Scientist: The target is a STAS domain-containing protein from Paraglaciecola, possibly just one domain of it.

Target sequence: MQYEISVNDTCVSVIFEGNLRAIDLIFMYRDPHYREAILGKNVLFLDFSNVTGSELTAEDTQGLLLMSKLDPQKAKNMQLVILVNPGRANNISKLCENIFSDSSWHVNVCESKEAALKLL

Starting minibinder: MKEKEKKLSEEDEESEEKFSELVDAIFDALPALAQGKDVNADKFLRALGEMTKEQREILLEILYVLAIMFGRHGYKSAEEFLRELIEELEKQ

Predicted starting complex, target first:
């Protein structure tokens, strides 16, 4: 599992590749590059279009949710744009919505890169 | 009576700040340990002594879940760190 972080004035983009484990989201979430980059941004873009599989257990999901809930520096008033492949049986988008967003966020799930890029 | 209420509010605010700092530090330690970096547990163990009963219960819940997760994925140093904190909390 690999991810790449890129940053512009308004957006943090994270592109995932390979087999997604829940613990990989912890590593991304606590990556100092991510933590510094998200400050002062309006949009978080999560690109799962190159993800080939996922290993998400209920216990791993619980750990992620608790970390997100207890994060003292969680970003507020963001837009979350999630790019997934059409017809994914595991709904990565619902997991990320629950982990990264709260009531102050606006969430958009896209099934094409063209649709996602129009929201950035 | 109002003086006591104000003082309790200030102590609650300080306690919540200490809790937030500890939680953030624990969460930063996990990827560092997963990368093979050394993390000294002593400062974490001392900070646990300043947590309220309610805060200790919250920490135990998340630390148990994270210890299982990191252990299952083979991150032994992170698991050992988390279990050391759990053991300290269970003594209190």

Colleague: All the structures and binding outcomes here are computed, not measured.

Scientist: What does F27D+P31T+M69A do to the binder?

Colleague: Predicted binding is sharply reduced, so the starting design stays. In it, binder F27 lies against target R30, M67 and L70, P31 against target F27 and R30, and M69 against target I23, I26 and D60. The mutant cannot be placed reliably on the target. Stripping nonpolar surface from both interface helices is a plausible cause, though no single mutation can be blamed.

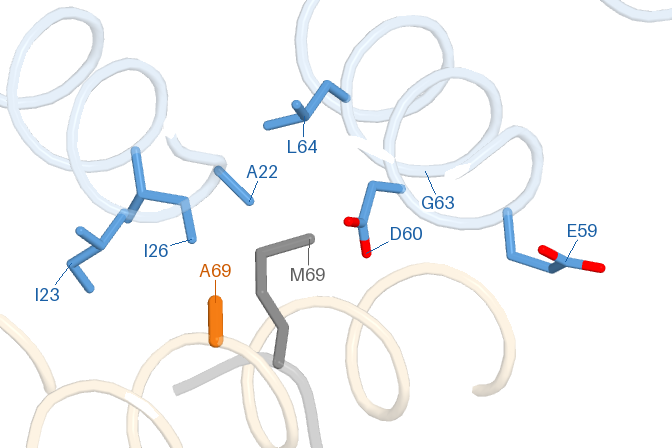
M69A near target I23, I26 and D60, with the old side chain gray, the new one orange and target residues blue. Throughout, dashed lines are the polar contacts of just the one model drawn; some don't hold up in repeat predictions, and the text doesn't count them.

Scientist: How about F27A+D28M+I62M?

Colleague: This mutant also has reduced predicted binding. In the binder's first helix, A27 no longer reaches target L70, and M28 cannot form the salt bridge that D28 makes with target R30. In the third helix, M62 keeps target L70 but loses L66 and M67. Any of these losses could contribute.

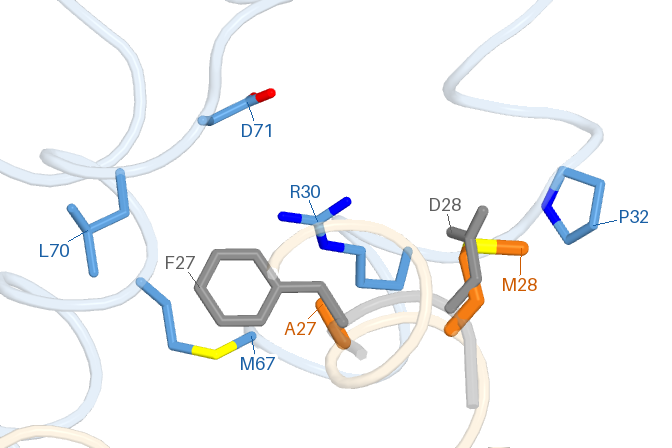
F27A+D28M beside target R30, M67 and L70.

Scientist: And I58A on its own?

Colleague: Predicted binding is essentially unchanged. Binder I58, in the third helix, rests against target L70, which alanine only grazes. That contact seems dispensable, but with no gain the mutation is not kept.

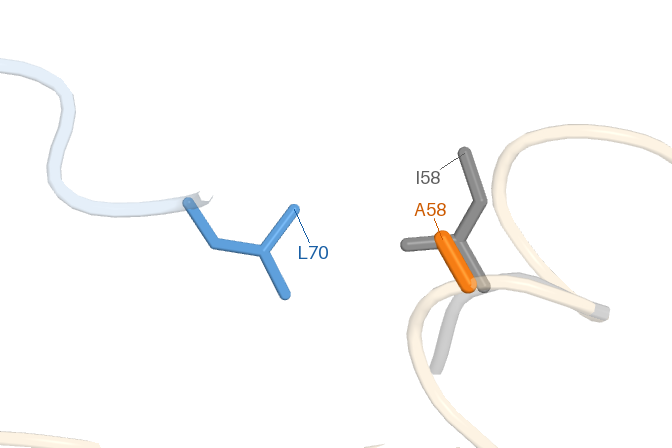
I58A next to target L70.

Scientist: What happens with A34V?

Colleague: It reduces predicted binding. Both side chains meet target F27 from the binder's first helix, but with valine, binder F70 loses touch with that ring and binder Y75 loses its hydrogen bond to target R21. The branched side chain may crowd a spot that suits alanine.

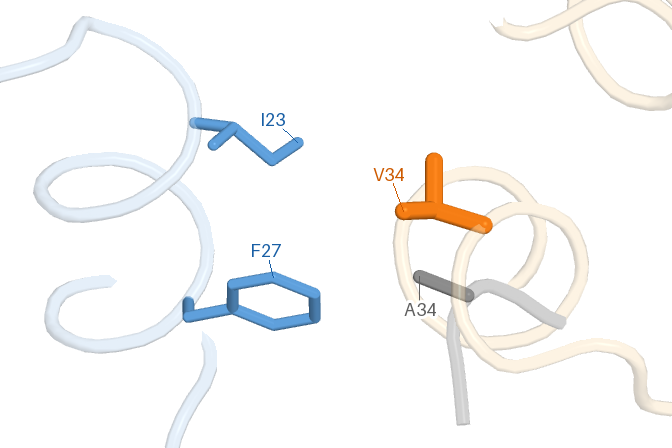
A34V with target I23 and F27.

Scientist: What about P31M?

Colleague: Predicted binding improves, making this the best design so far. Methionine touches the same target residues as proline, F27 and R30, and some contacts elsewhere disappear, so the contacts alone don't explain the gain. A flexible nonpolar chain may fit that surface better, and replacing proline may also steady the first helix.

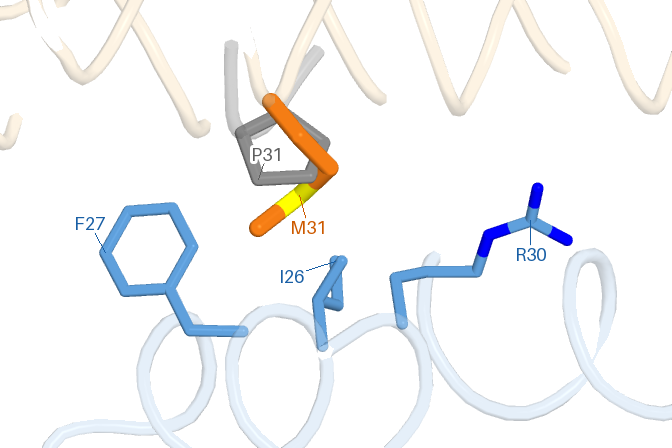
P31M beside target I26, F27 and R30.

Scientist: With M31 in place, what does I62L do?

Colleague: It improves predicted binding again and is carried forward. Isoleucine touches target L66 and L70, while leucine touches only L66. Elsewhere, binder F27 gains target I26, S20 regains target P72, and E61 settles against target Q62. Leucine branches farther from the backbone and is more comfortable in a helix, so it may let the surrounding interface seat better.

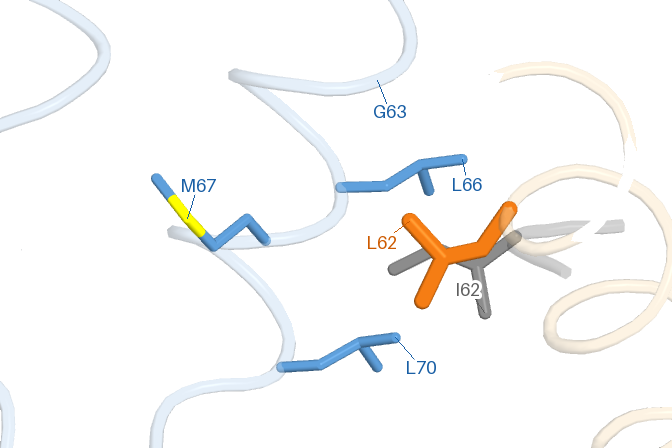
I62L among target L66, M67 and L70.

Scientist: Does E61Q make a difference?

Colleague: Predicted binding stays about level, so E61 remains. This third-helix glutamate lies along target Q62 and L66 and forms a hydrogen bond with Q62. Glutamine keeps both neighbors without that bond, suggesting that neither the bond nor the charge matters much.

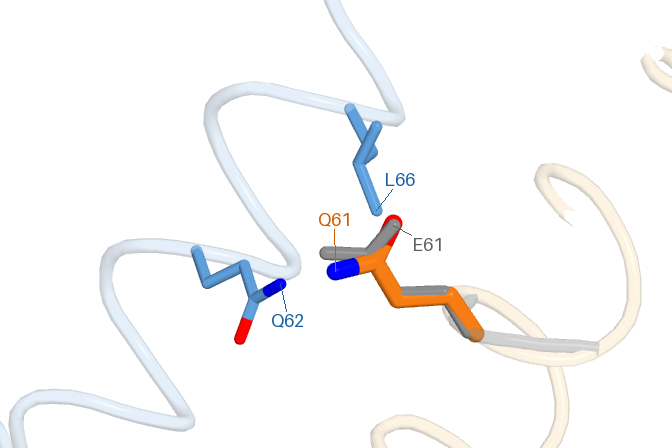
E61Q alongside target Q62 and L66.

Scientist: And F27V in the binder?

Colleague: Predicted binding is reduced. The phenylalanine spans target I26, R30 and M67, whereas valine keeps R30 and M67 but falls short of I26. Binder M31 picks up I26, apparently without making up the difference. Since valine is also nonpolar, the ring's size and shape probably matter.

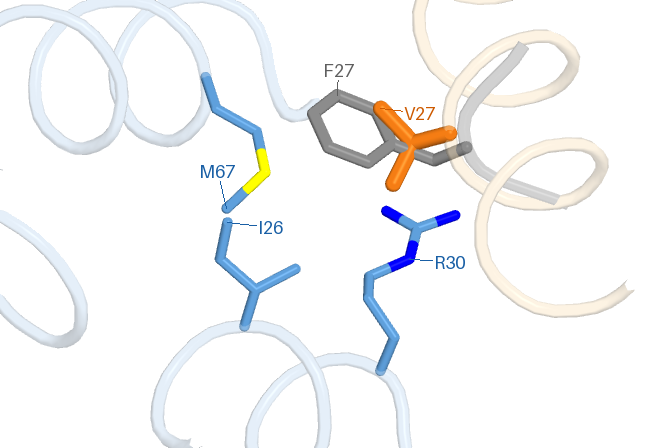
Binder F27V facing target I26, R30 and M67.

Scientist: How does D24N fare?

Colleague: It leaves predicted binding about the same and is not adopted. Binder D24, in the first helix, forms a salt bridge with target R30, and asparagine replaces this with a hydrogen bond. A neutral polar partner seems sufficient here, perhaps because neighboring binder D28 still offers a negative charge.

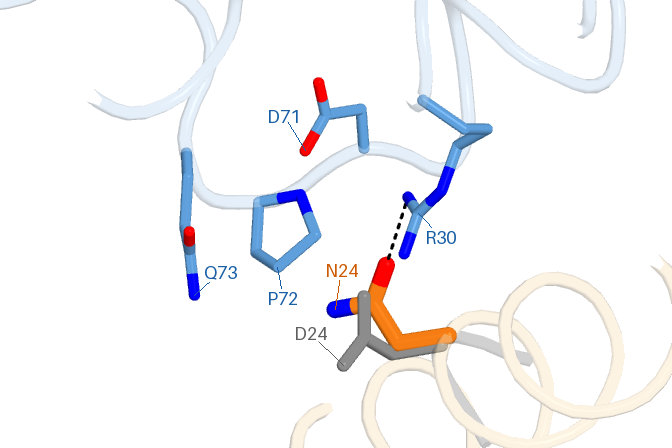
D24N near target R30, D71 and P72.

Scientist: What comes of D28E+E61Q+F70L?

Colleague: A large reduction in predicted binding. Binder E28 retains the salt bridge to target R30, and L70 touches target I23 as F70 does. However, Q61 only skims target Q62 and L66, binder F27 loses target I26, and binder M69 loses target I23. Because E61Q alone is tolerated, suspicion falls on the longer acid, the missing ring or the combination.

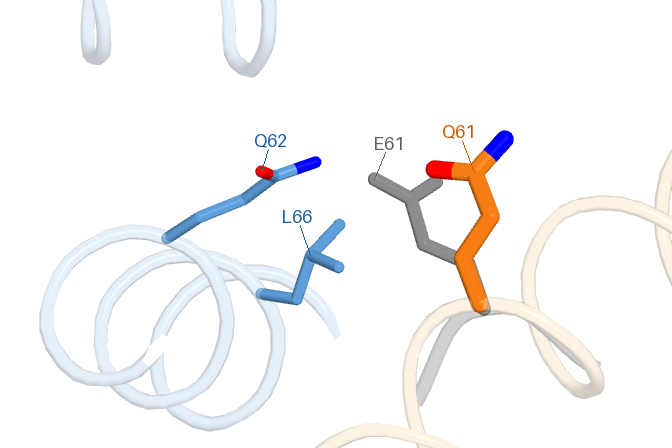
E61Q by target Q62 and L66, with the old binder superimposed on the new pose.

Scientist: And F27Y+M31F+L62H?

Colleague: Here too, predicted binding is greatly reduced. Binder Y27 keeps target R30 and M67 but loses I26. Binder F31 still meets target F27 but trades R30 for D31. H62 brings a polar ring against target L66 and L70, and binder E61 loses its contacts with Q62 and L66. Added bulk and polarity may fit this largely nonpolar surface poorly, though the mutations' effects can't be separated.

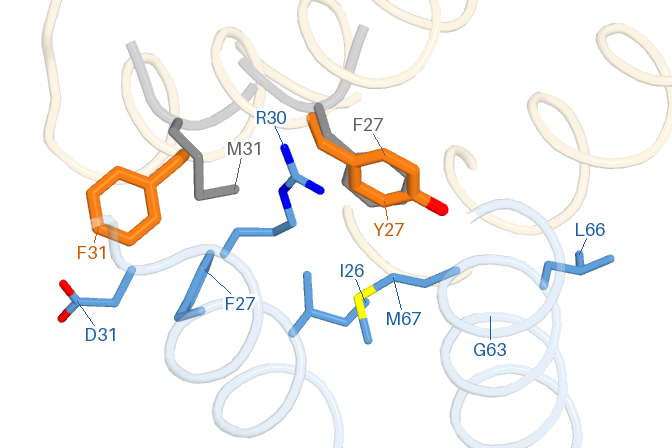
Binder F27Y+M31F with target I26, F27, R30, D31 and M67.

Scientist: What is the effect of I68L?

Colleague: Predicted binding is about unchanged, and I68 stays. Although this residue is in the binder's third helix, neither side chain makes a lasting contact with the target, so a swap between similar residues probably has little to disturb.

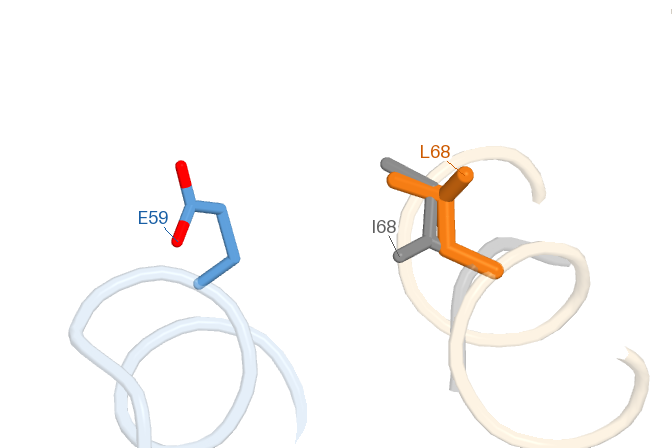
I68L shown with target E59.

Scientist: What if the mutation is I58F?

Colleague: Then predicted binding is reduced. Isoleucine sits against target L70, but the ring merely brushes K69 and L70, and binder V23 loses its own contact with L70. Given that alanine is tolerated here in the starting design, awkward bulk is a likelier explanation than the loss of the isoleucine contact.

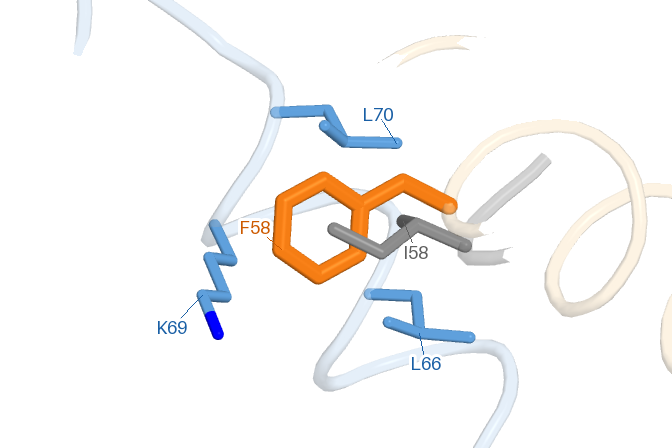
I58F near target L66, K69 and L70.

Scientist: How does F27A+M69A+H73E turn out?

Colleague: It shows reduced predicted binding. Binder A27 keeps only target R30, and A69 hardly reaches target A22, I23 and I26, which methionine covers. Binder E73 retains histidine's contacts with target R21 and I23 and adds a salt bridge to R21, but lies near the like charge of target E55. The new bridge may be unable to offset that repulsion and the lost nonpolar contact.

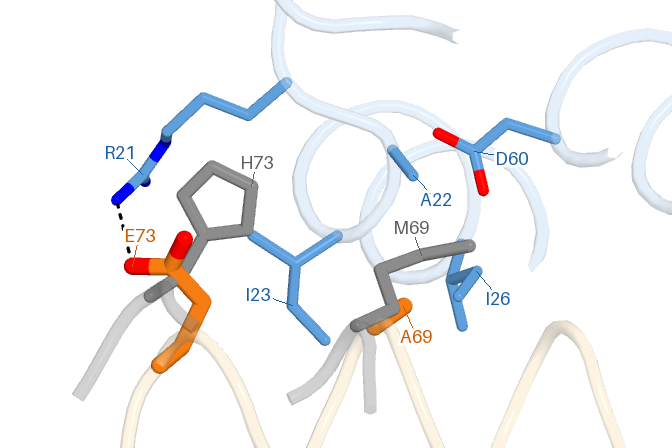
H73E+M69A around target R21, A22, I23, I26 and D60.

Scientist: What about F19V?

Colleague: There is no clear change in predicted binding, so F19 is retained. Either side chain makes only glancing contact with target L70 from the first helix. Binder S20 gains a hydrogen bond to the backbone of that leucine while binder I58 loses touch with it, with no apparent net benefit.

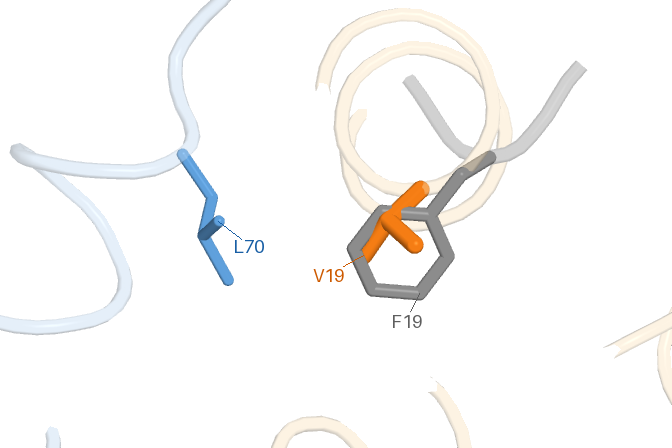
F19V beside target L70.

Scientist: And reversing a charge with E61R?

Colleague: Predicted binding holds about steady, and the best design so far stands. Arginine gives up glutamate's hydrogen bond and contact with target Q62, and only just reaches target L66. Together with E61Q, this suggests that the position contributes little, whatever its charge.

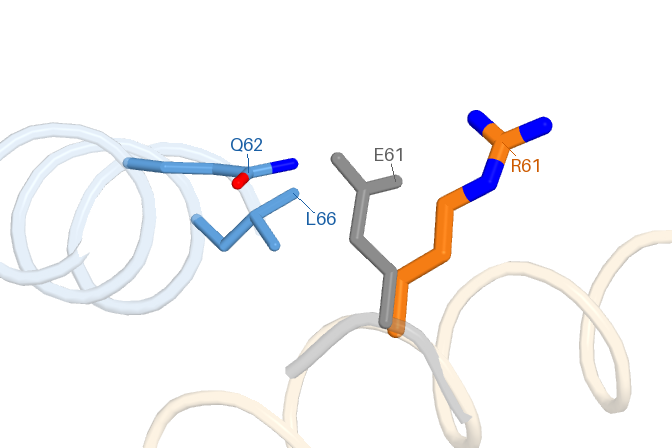
E61R near target Q62 and L66.

Scientist: What does S20L+M69V+H73N do?

Colleague: Predicted binding is improved, and all three mutations are kept. Binder L20 holds serine's contact with target P72 and adds target L70, a natural partner for leucine. V69 gives up target D60 but still covers A22, I23 and I26, while N73 leaves target R21 and stays against I23. Binder F70 also gains target I26. Broader nonpolar contact may explain the gain, but no mutation can take the credit alone.

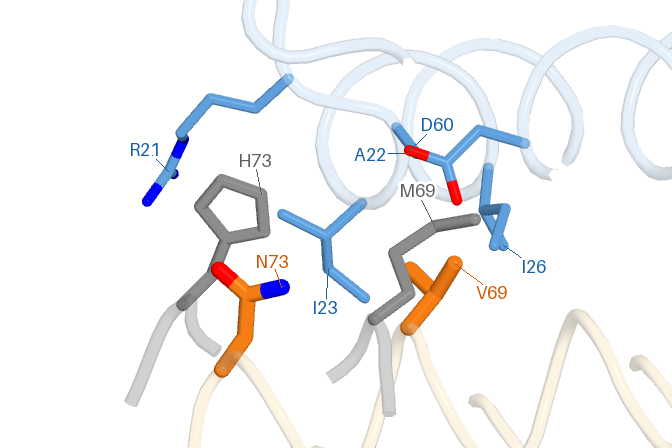
M69V+H73N with target R21, A22, I23, I26 and D60.

Scientist: Which design is best overall?

Colleague: That one, which differs from the start by S20L+P31M+I62L+M69V+H73N. Its predicted binding is greatly improved over the starting design, and its interface is modelled with confidence.

Final sequence: MKEKEKKLSEEDEESEEKFLELVDAIFDALMALAQGKDVNADKFLRALGEMTKEQREILLELLYVLAIVFGRNGYKSAEEFLRELIEELEKQ

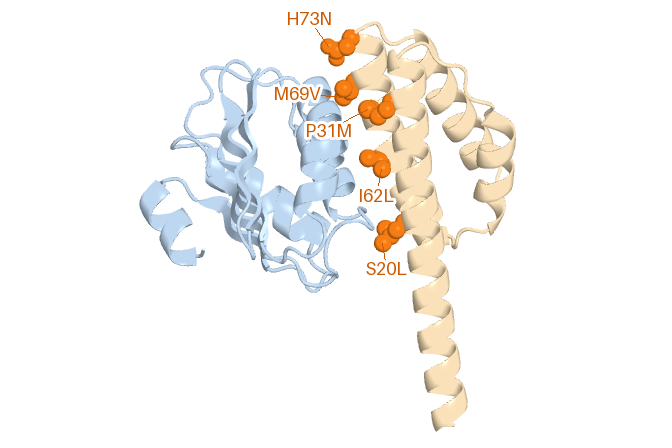
The whole final complex, with the target pale blue, the binder pale orange and the side chains that differ from the start as orange spheres.

Scientist: So what does this target want from a binder?

Colleague: The predictions favor two helices laying well-fitted nonpolar side chains over target I23, I26, F27, L66, M67 and L70. On the binder's first helix, they favor phenylalanine at 27, methionine over proline at 31, and alanine over valine at 34. On the third, they prefer leucine to isoleucine at 62, with V69 and F70 covering target I23 and I26. Binder L20, V69 and N73 are supported only as a set.

Around this surface, binder D24 and D28 pair with target R30, R72 with target D60, and E13 with target K76, although the charge at 24 appears optional. Binder positions 19, 61 and 68 tolerate the substitutions tried.

The predictions argue against shrinking binder F27 or adding bulk at 34 or 58. With less certainty, since these appear only in combinations, they also disfavor alanine at 69, histidine at 62 and replacing the ring of binder F70.